Target, a putative pterin-4-alpha-carbinolamine dehydratase from Anaerolinea thermolimosa: MPDLHLMKCVPCHGQVLPLTRDEITSLLPQVGTWNLVEERGELRLQRRVKTSGFRGAIKLANQIAEIAEQEDHHPSMLVEYGWLTITWWTHAIGGLHKNDFIMAAKTDQLIEDLR

Starting binder, a 126-residue nanobody: QVQLQESGGGLVQAGGSLRLSCAASGGDIYLGAMAWFRQAPGKAREFAAGITRLGDDIDYEDSVKGRFTISRDNAKNTMYLQMNSLKPEDTAVYYCAASIIVRRGLLGIEEHYDYWGKGTQVTVSS

Computed backbone of the complex, before any changes:
């Protein structure tokens, strides 16, 4: 299985179908630190990360924003005192694309590198 | 296919404790939500406790709050239910349930779980 964090995102337009349940299941072991959540009928990858206070959450969010800009694929993020919640999905297709798994894996690598 | 196996059931006196385990096996296992449901004789199966993969969401049925503690060990693909201060009303078959998907606020809904164990009997004598 290829290492997701080393892969590059590809452009994704609204005519591309979301990943199937079987495709998602095969990718989930590589992003085992993420919940597969359903919100508003759409599947998303979500992780809640403990941080050093509010400033720590902001700092981590900015670092994730850097990789999001590099790959032109962007998450939602909820900043709270001591926590950052990161959610990846592909809005244009209303679900999950391989890009979302790539970005979740890159996010994990970023967090691991900061330790 | 994911298979769930409960263990740890048995006979215990009121006020006693039991620890249930649910081991998941089969392939590359990823389970986003896991829960315990229970079915007393002559009653519908009801939610007891549920937990997400990351432990960031935990829910309990009101009658077990403060007495039962759910936990999971993802490295062992195992969920636990520590049951303290047991009452005769806790007598039931306890079922392990699991889903790949987390639906927040819905840990207690049977229809959201894809995989079920065969159950383990817990009997609490007065």
């Amino acid at each position: 299985m290829p290492d997701l964090h080393l892969m590059k995102c590809v452009p994704c337009h609204g005519q591309v179908l979301p990943l199937t349940r079987d495709e998602i299941t095969s990718l989930l072991p590589q992003v085992g630190t993420w919940n597969l959540v359903e919100e508003r009928g759409e599947l998303r990858l979500q992780r809640r990360v403990k941080t050093s206070g509010f400033r720590g959450a902001i700092k981590l969010a900015n670092q994730i924003a850097e990789i999001a800009e590099q790959e032109d694929h962007h998450p939602s993020m909820l900043v709270e005192y001591g926590w950052l919640t990161i959610t990846w999905w592909t809005h244009a297709i209303g679900g999950l694309h391989k890009n979302d798994f790539i970005m979740a894996a890159k996010t994990d690598q970023l967090i691991e590198d900061l330790r | 296919q994911v298979q769930l196996q409960e263990s740890g059931g048995g006979l215990v006196q009121a006020g006693g404790s039991l620890r249930l385990s649910c081991a998941a096996s089969g392939g590359d296992i990823y389970l986003g939500a896991m829960a315990w449901f229970r079915q007393a004789p002559g009653k519908a199966r009801e939610f007891a406790a549920g937990i997400t993969r990351l432990g960031d969401d935990i829910d309990y049925e009101d009658s077990v709050k403060g007495r039962f503690t759910i936990s999971r060990d993802n490295a062992k693909n195992t969920m636990y239910l520590q049951m303290n201060s047991l009452k005769p009303e806790d007598t039931a078959v306890y079922y392990c349930a699991a889903s790949i998907i987390v639906r927040r606020g819905l840990l207690g809904i049977e229809e959201h779980y894809d995989y079920w164990g065969k159950g383990t009997q817990v009997t609490v004598s007065s």

The site spans helical target residues R21 to P29, the G32–W34 loop, and strand residues N35–E38, L43 and Q46. Numbering runs sequentially along each chain, not by an antibody scheme. Every structure and effect described here comes from computational prediction, not measurement.

The starting binder, our first lead, uses all three binding loops. In CDR1, D28 rests on target P29, while Y30 lies against target L28 and G32 and hydrogen-bonds to the backbone of W34 and L36. In CDR2, R53, L54 and D56 meet target G32, T33 and N35. In CDR3, I101 touches target L36 and L43, V102 pairs backbone to backbone with L36 and E38, R103 forms a salt bridge with E38, and R104 hydrogen-bonds to Q46.

## Candidate 1: R53K, E111D

The R53K/E111D variant should bind less tightly than the current lead. K53 still touches target G32 but lacks arginine's hydrogen bond to its backbone, and binder Y30 loses contact with G32. Position 111 makes no steady contact either way, so the loosened loop is the visible explanation.

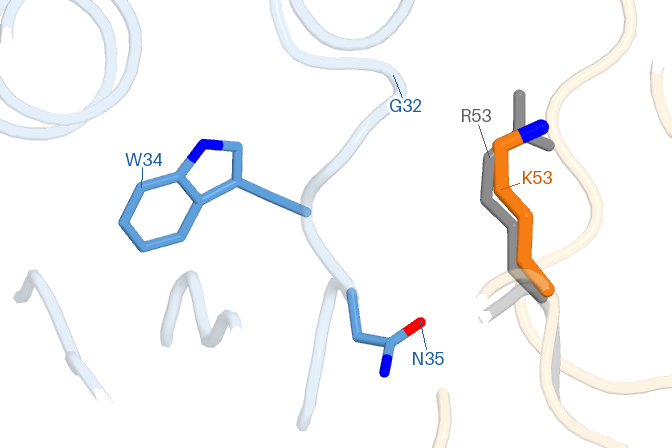
R53K near target G32, W34 and N35, with the old side chain gray, the new one orange and target residues blue. The close-ups each come from a single predicted structure, whose polar contacts are dashed; the text follows the consensus of the predictions, so the two can differ.

## Candidate 2: R53K, L54D

Pairing R53K with L54D is predicted to improve binding. This time K53 keeps the bond to target G32. L54 lay against target T33 and N35; D54 instead hydrogen-bonds to N35, replacing binder D56 in that role. Binder I100 also settles onto target R21, L28 and L36. A carboxylate plausibly suits the N35 amide better than leucine does. Both mutations carry forward.

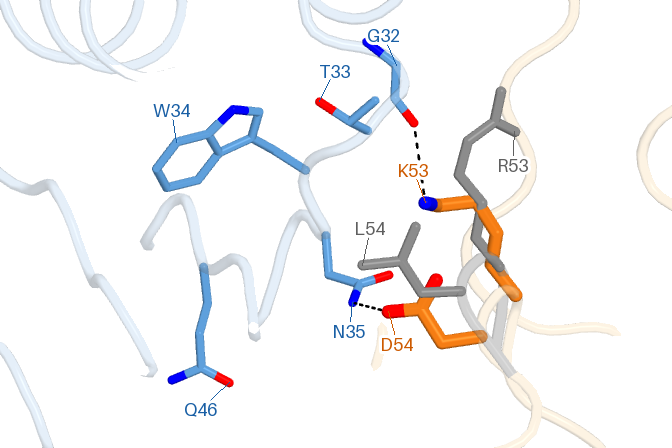
L54D and R53K beside target G32, T33 and N35.

## Candidate 3: Y30L, I101K, R104N, D114E

After these four mutations, the binder is expected to show a large loss in affinity. No reliable pose emerges, so we can only reason from the lead. Leucine cannot make Y30's side-chain hydrogen bonds, and K101 brings charge to hydrophobic target L36 and L43. R104's bond to target Q46 and the lead's salt bridge from D114 to target R21 are also at risk.

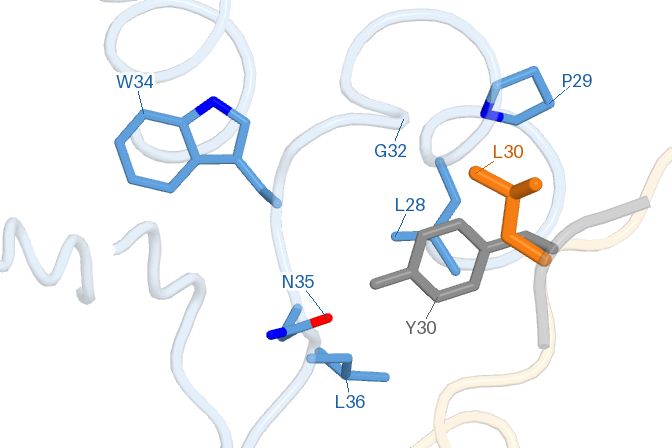
Y30L near target L28, G32, W34 and L36.

## Candidate 4: D28E, D54N, R103Y, R104Y

This variant should bind far less tightly than the current lead. E28 still touches target P29, and N54 bonds to both N35 and the T33 backbone. However, Y103 cannot form the salt bridge with target E38, and Y104 trades Q46 for N35 and V37. Binder K53 and I100 also lose contacts. The new interactions apparently fail to repay these losses.

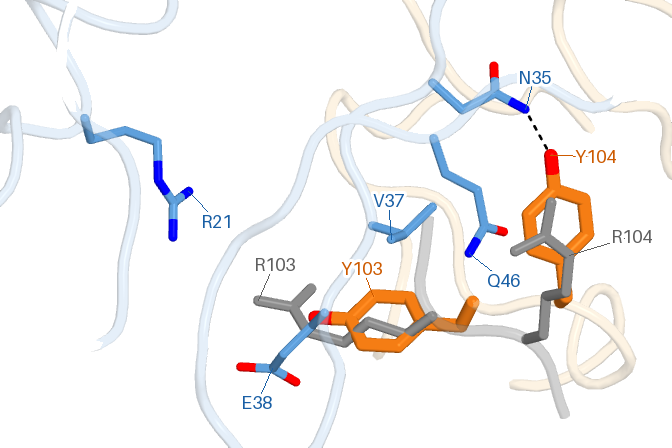
R104Y and R103Y around target N35, V37, E38 and Q46.

## Candidate 5: Y30F, D114N

Together, Y30F and D114N impair predicted binding. F30 still lies against target L28 and G32, but without a hydroxyl it loses the bonds to the W34 and L36 backbone. Neutral N114 lets go of target R21, as does binder I100. Two small chemical changes remove two polar anchors, and either could matter.

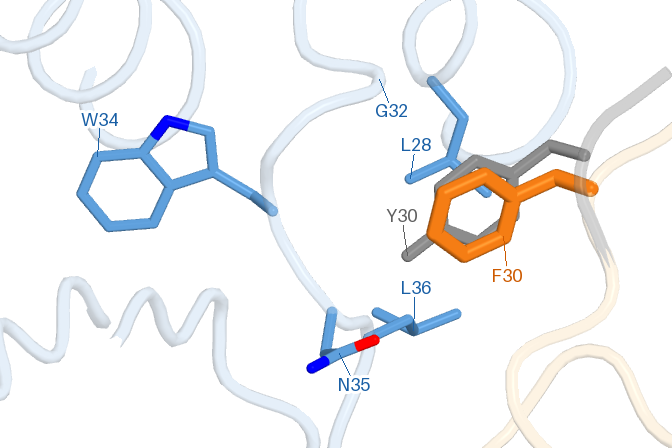
Y30F beside target L28, G32, W34 and L36.

## Candidate 6: D28Y, K53L, I100M, D114Q

With these mutations, predicted affinity falls far below the current lead's. Y28 reaches target L28 as well as P29, and binder D56 gains a salt bridge with target R48. Against that, L53 loses the bond to target G32, M100 keeps only L36 of isoleucine's three partners, and Q114 abandons R21. The weakened hold on R21 probably contributes.

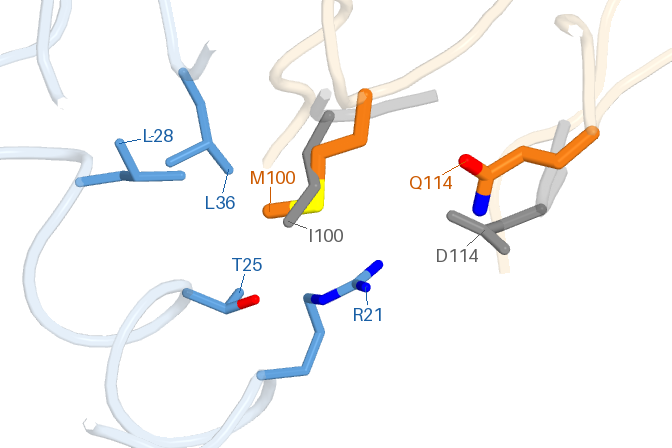
I100M and D114Q near target R21, L28 and L36.

## Candidate 7: V102Y, R104K

The V102Y/R104K variant should bind less tightly than the current lead. Y102 preserves the backbone pairing with target L36 and E38 but loses valine's packing on N35 and V37. K104 gives up target Q46 and gains a backbone bond with E38. Strand pairing can thus survive while side-chain fit deteriorates.

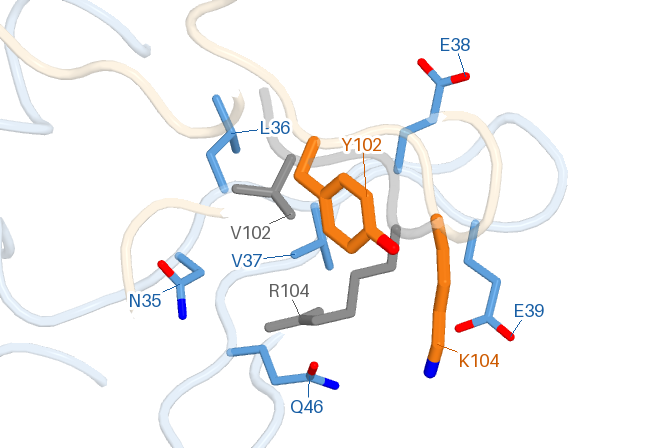
V102Y and R104K along target N35–E38 and Q46.

## Candidate 8: Y30V, D54Q

This pair weakens modelled binding. V30 touches target L28 and P29 but makes none of tyrosine's hydrogen bonds. The longer Q54 bonds to the target T33 backbone instead of N35, and binder I100 loses all three of its packing partners. The effects reach a loop that was not mutated.

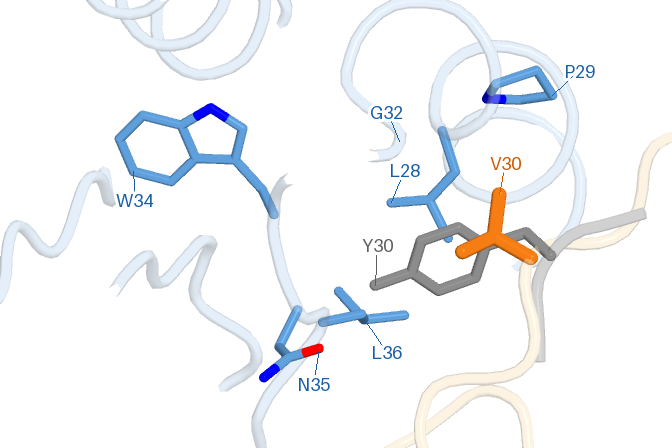
Y30V near target L28, P29, W34 and L36.

## Candidate 9: D28N, R104K

After D28N and R104K, the binder is expected to lose affinity. N28 only grazes target P29, and K104 only grazes Q46, where arginine made a hydrogen bond. Lysine keeps the charge, yet both candidates carrying it lose this bond, suggesting that arginine's reach and shape matter.

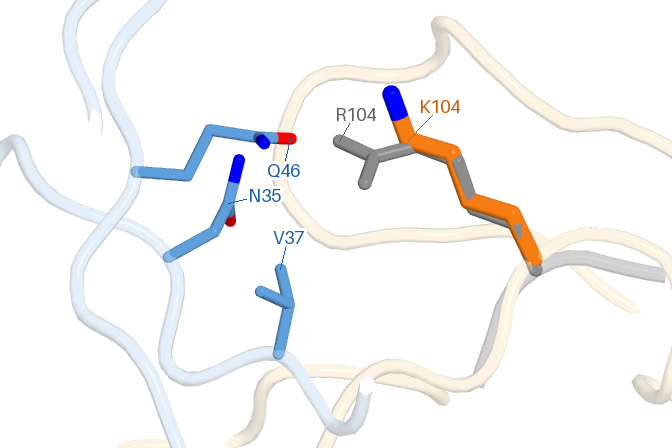
R104K near target N35, V37 and Q46.

## Candidate 10: D28I, K53Y, V102N, D114Q

This variant should bind much less tightly than the current lead, and its placement on the target is uncertain. The mutations put a polar group where V102 met target V37, a bulky ring where K53 bonded to G32, and a neutral amide opposite R21, besides changing the partner of P29. We cannot apportion the blame.

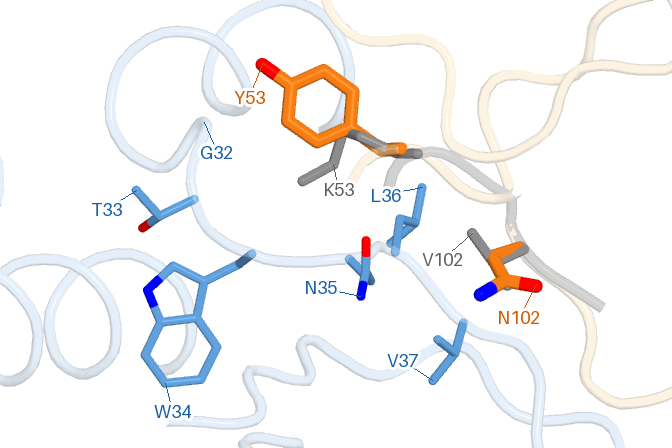
V102N and K53Y near target G32, N35 and V37.

## Candidate 11: D28N, I29V, A33Q, G55A

This combination improves predicted binding. N28 rests on target P29 as aspartate did, and binder positions 29, 33 and 55 make no steady contact before or after. Binder K53 gains a hydrogen bond to target N35, while V102 and R103 each lose a contact with E38. The contacts do not clearly explain the gain, though the mutations may reshape the loops. All four carry forward.

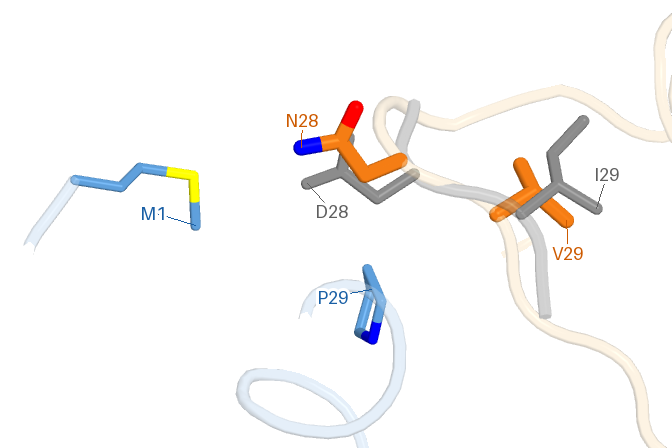
D28N and I29V with target M1 and P29.

## Candidate 12: S99E, V102I

After S99E and V102I, the binder is predicted to gain affinity over the current lead. S99 had no steady partner, whereas E99 forms a salt bridge with target R21, joining binder D114. I102 restores packing on target V37 and the backbone bond with E38, and binder R103 lies against E38 again. Charge pairing and one extra carbon on a strand-friendly side chain may both help. Both carry forward.

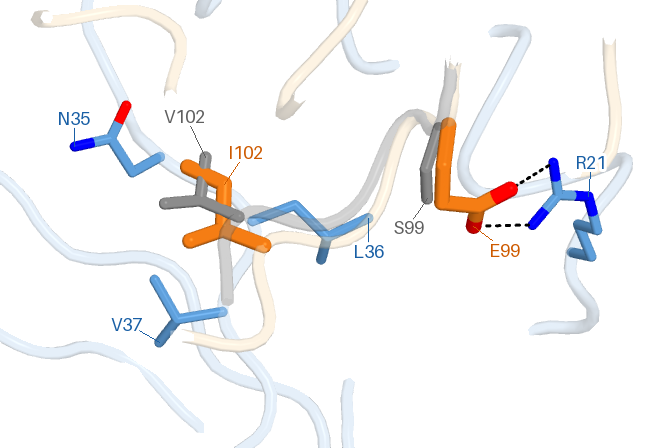
V102I and S99E near target R21, N35, L36 and V37.

## Candidate 13: Y30L, K53Y, I100V, I102Q

This variant should bind far less tightly than the current lead. No dependable pose is found. The mutations remove the groups through which Y30 and K53 bond to the target loop, shorten I100 over target R21, L28 and L36, and make position 102 polar beside V37. Any of these could contribute.

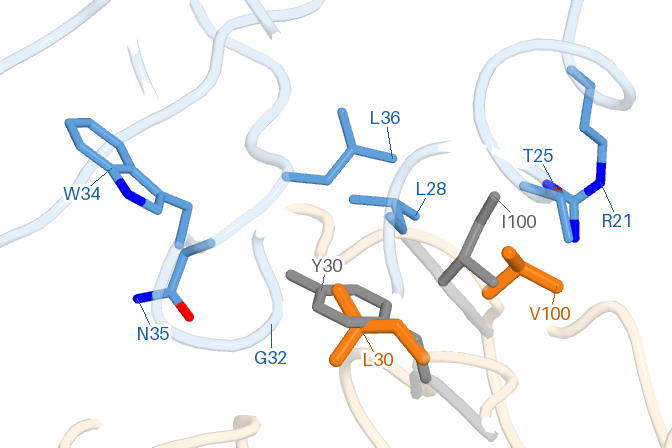
Y30L and I100V near target R21, L28, W34 and L36, with the variant laid onto the lead's pose.

## Candidate 14: K53S, D114Q

These two mutations sharply impair predicted binding and leave the pose unresolved. Serine is probably too short to bond to target G32 and N35 as K53 does, and glutamine lacks the charge that pairs D114 with target R21. Keeping both positions polar is not enough.

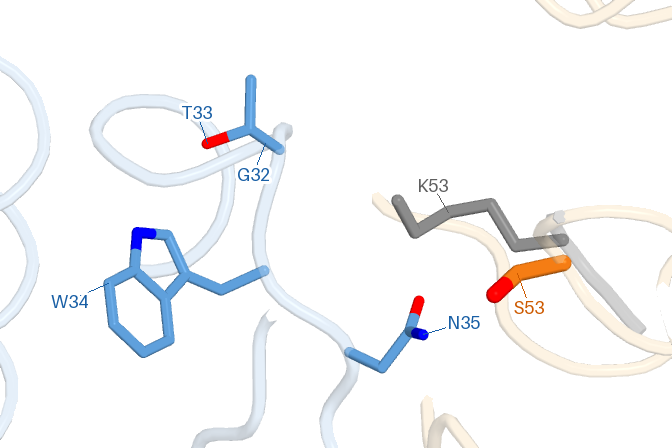
K53S near target G32 and N35, with the variant laid onto the lead's pose.

## Candidate 15: Y30D, D54G

After Y30D and D54G, the binder is expected to show a large loss in affinity. Again there is no trustworthy pose. D30 replaces the ring against target L28 with a short charged group, poorly suited to leucine or to backbone carbonyls. G54 has no side chain to offer target N35.

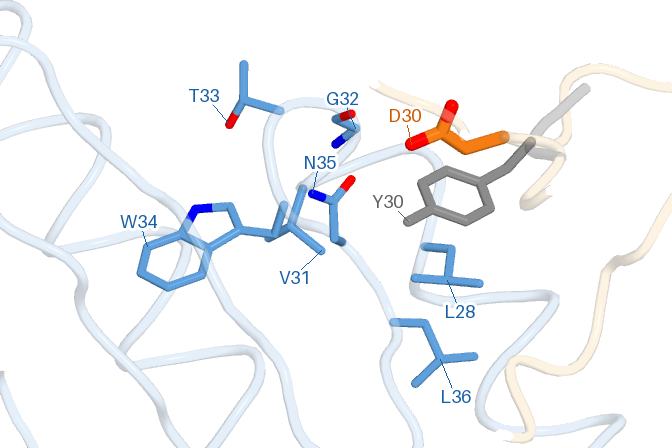
Y30D near target L28, W34 and L36, with the variant laid onto the lead's pose.

## Candidate 16: Y30I, R103I

The Y30I/R103I variant should bind much less tightly than the current lead, and it cannot be placed reliably. Isoleucine can supply neither Y30's hydrogen bonds to target W34 and L36 nor R103's salt bridge with E38. Hydrophobic bulk seems a poor substitute for these polar links.

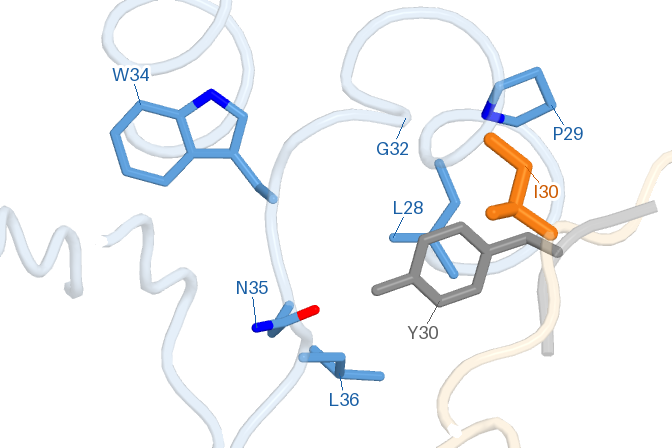
Y30I near target L28, G32, W34 and L36.

## Candidate 17: E99Y, I100Y, R103H, Y115D

This set greatly weakens modelled binding. Y99 loses the salt bridge with target R21, and Y100 keeps R21 and L36 but not L28. H103 holds target E38 by a hydrogen bond instead of a salt bridge. Position 115 only brushes R21 either way, so its new acid does not replace E99. The two lost charge pairs are a likely cause.

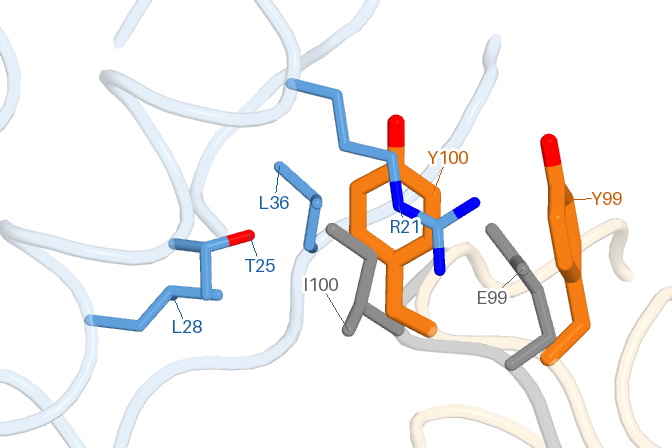
I100Y and E99Y near target R21, L28 and L36.

## Candidate 18: N28D, K53R, D54L, E99S

With these four returns to starting residues, predicted affinity drops far below the current lead's. D28 still touches target P29, but R53 bonds to N35 without holding G32, L54 scarcely meets N35, and S99 releases R21. Binder R103 again sits near the like-charged target R21. This supports the reverted residues' value as a group, though not individually.

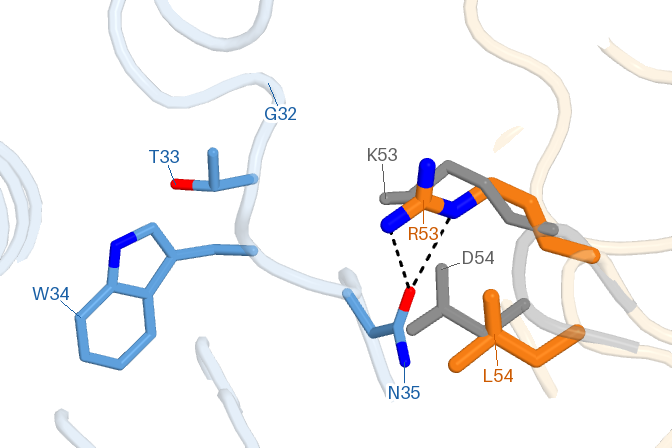
K53R and D54L beside target G32, T33 and N35.

## What the target asks of a binder

The best design is candidate 12, with a confidently modelled interface and far better predicted binding than the start. It carries D28N, I29V, A33Q, R53K, L54D, G55A, S99E and V102I.

Final binder: QVQLQESGGGLVQAGGSLRLSCAASGGNVYLGQMAWFRQAPGKAREFAAGITKDADDIDYEDSVKGRFTISRDNAKNTMYLQMNSLKPEDTAVYYCAAEIIIRRGLLGIEEHYDYWGKGTQVTVSS

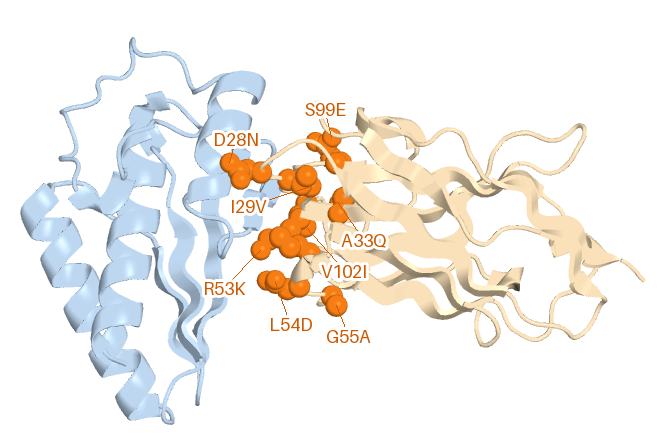
The final complex, with the target pale blue, the binder pale orange and side chains that differ from the start as orange spheres.

No mutation was tested alone, so these preferences are inferences from combinations.

Along the target loop, the predictions favor tyrosine at binder position 30, whose ring covers L28 and G32 while its hydroxyl reaches the W34 and L36 backbone. Every candidate replacing it fares worse. They also favor lysine at 53 together with aspartate at 54, bonding to target G32 and N35.

At the center, they favor isoleucines at binder positions 100 to 102, covering target L28, L36, V37 and L43, with 102 pairing its backbone to the target strand. Around these, they favor matched polar partners: acidic E99 and D114 for target R21, R103 for E38, and R104 for Q46.

The predictions argue against neutralizing those charges, putting aromatic or polar side chains in the isoleucine stretch, and assuming that a similar residue, such as lysine at 104, will preserve a hydrogen bond.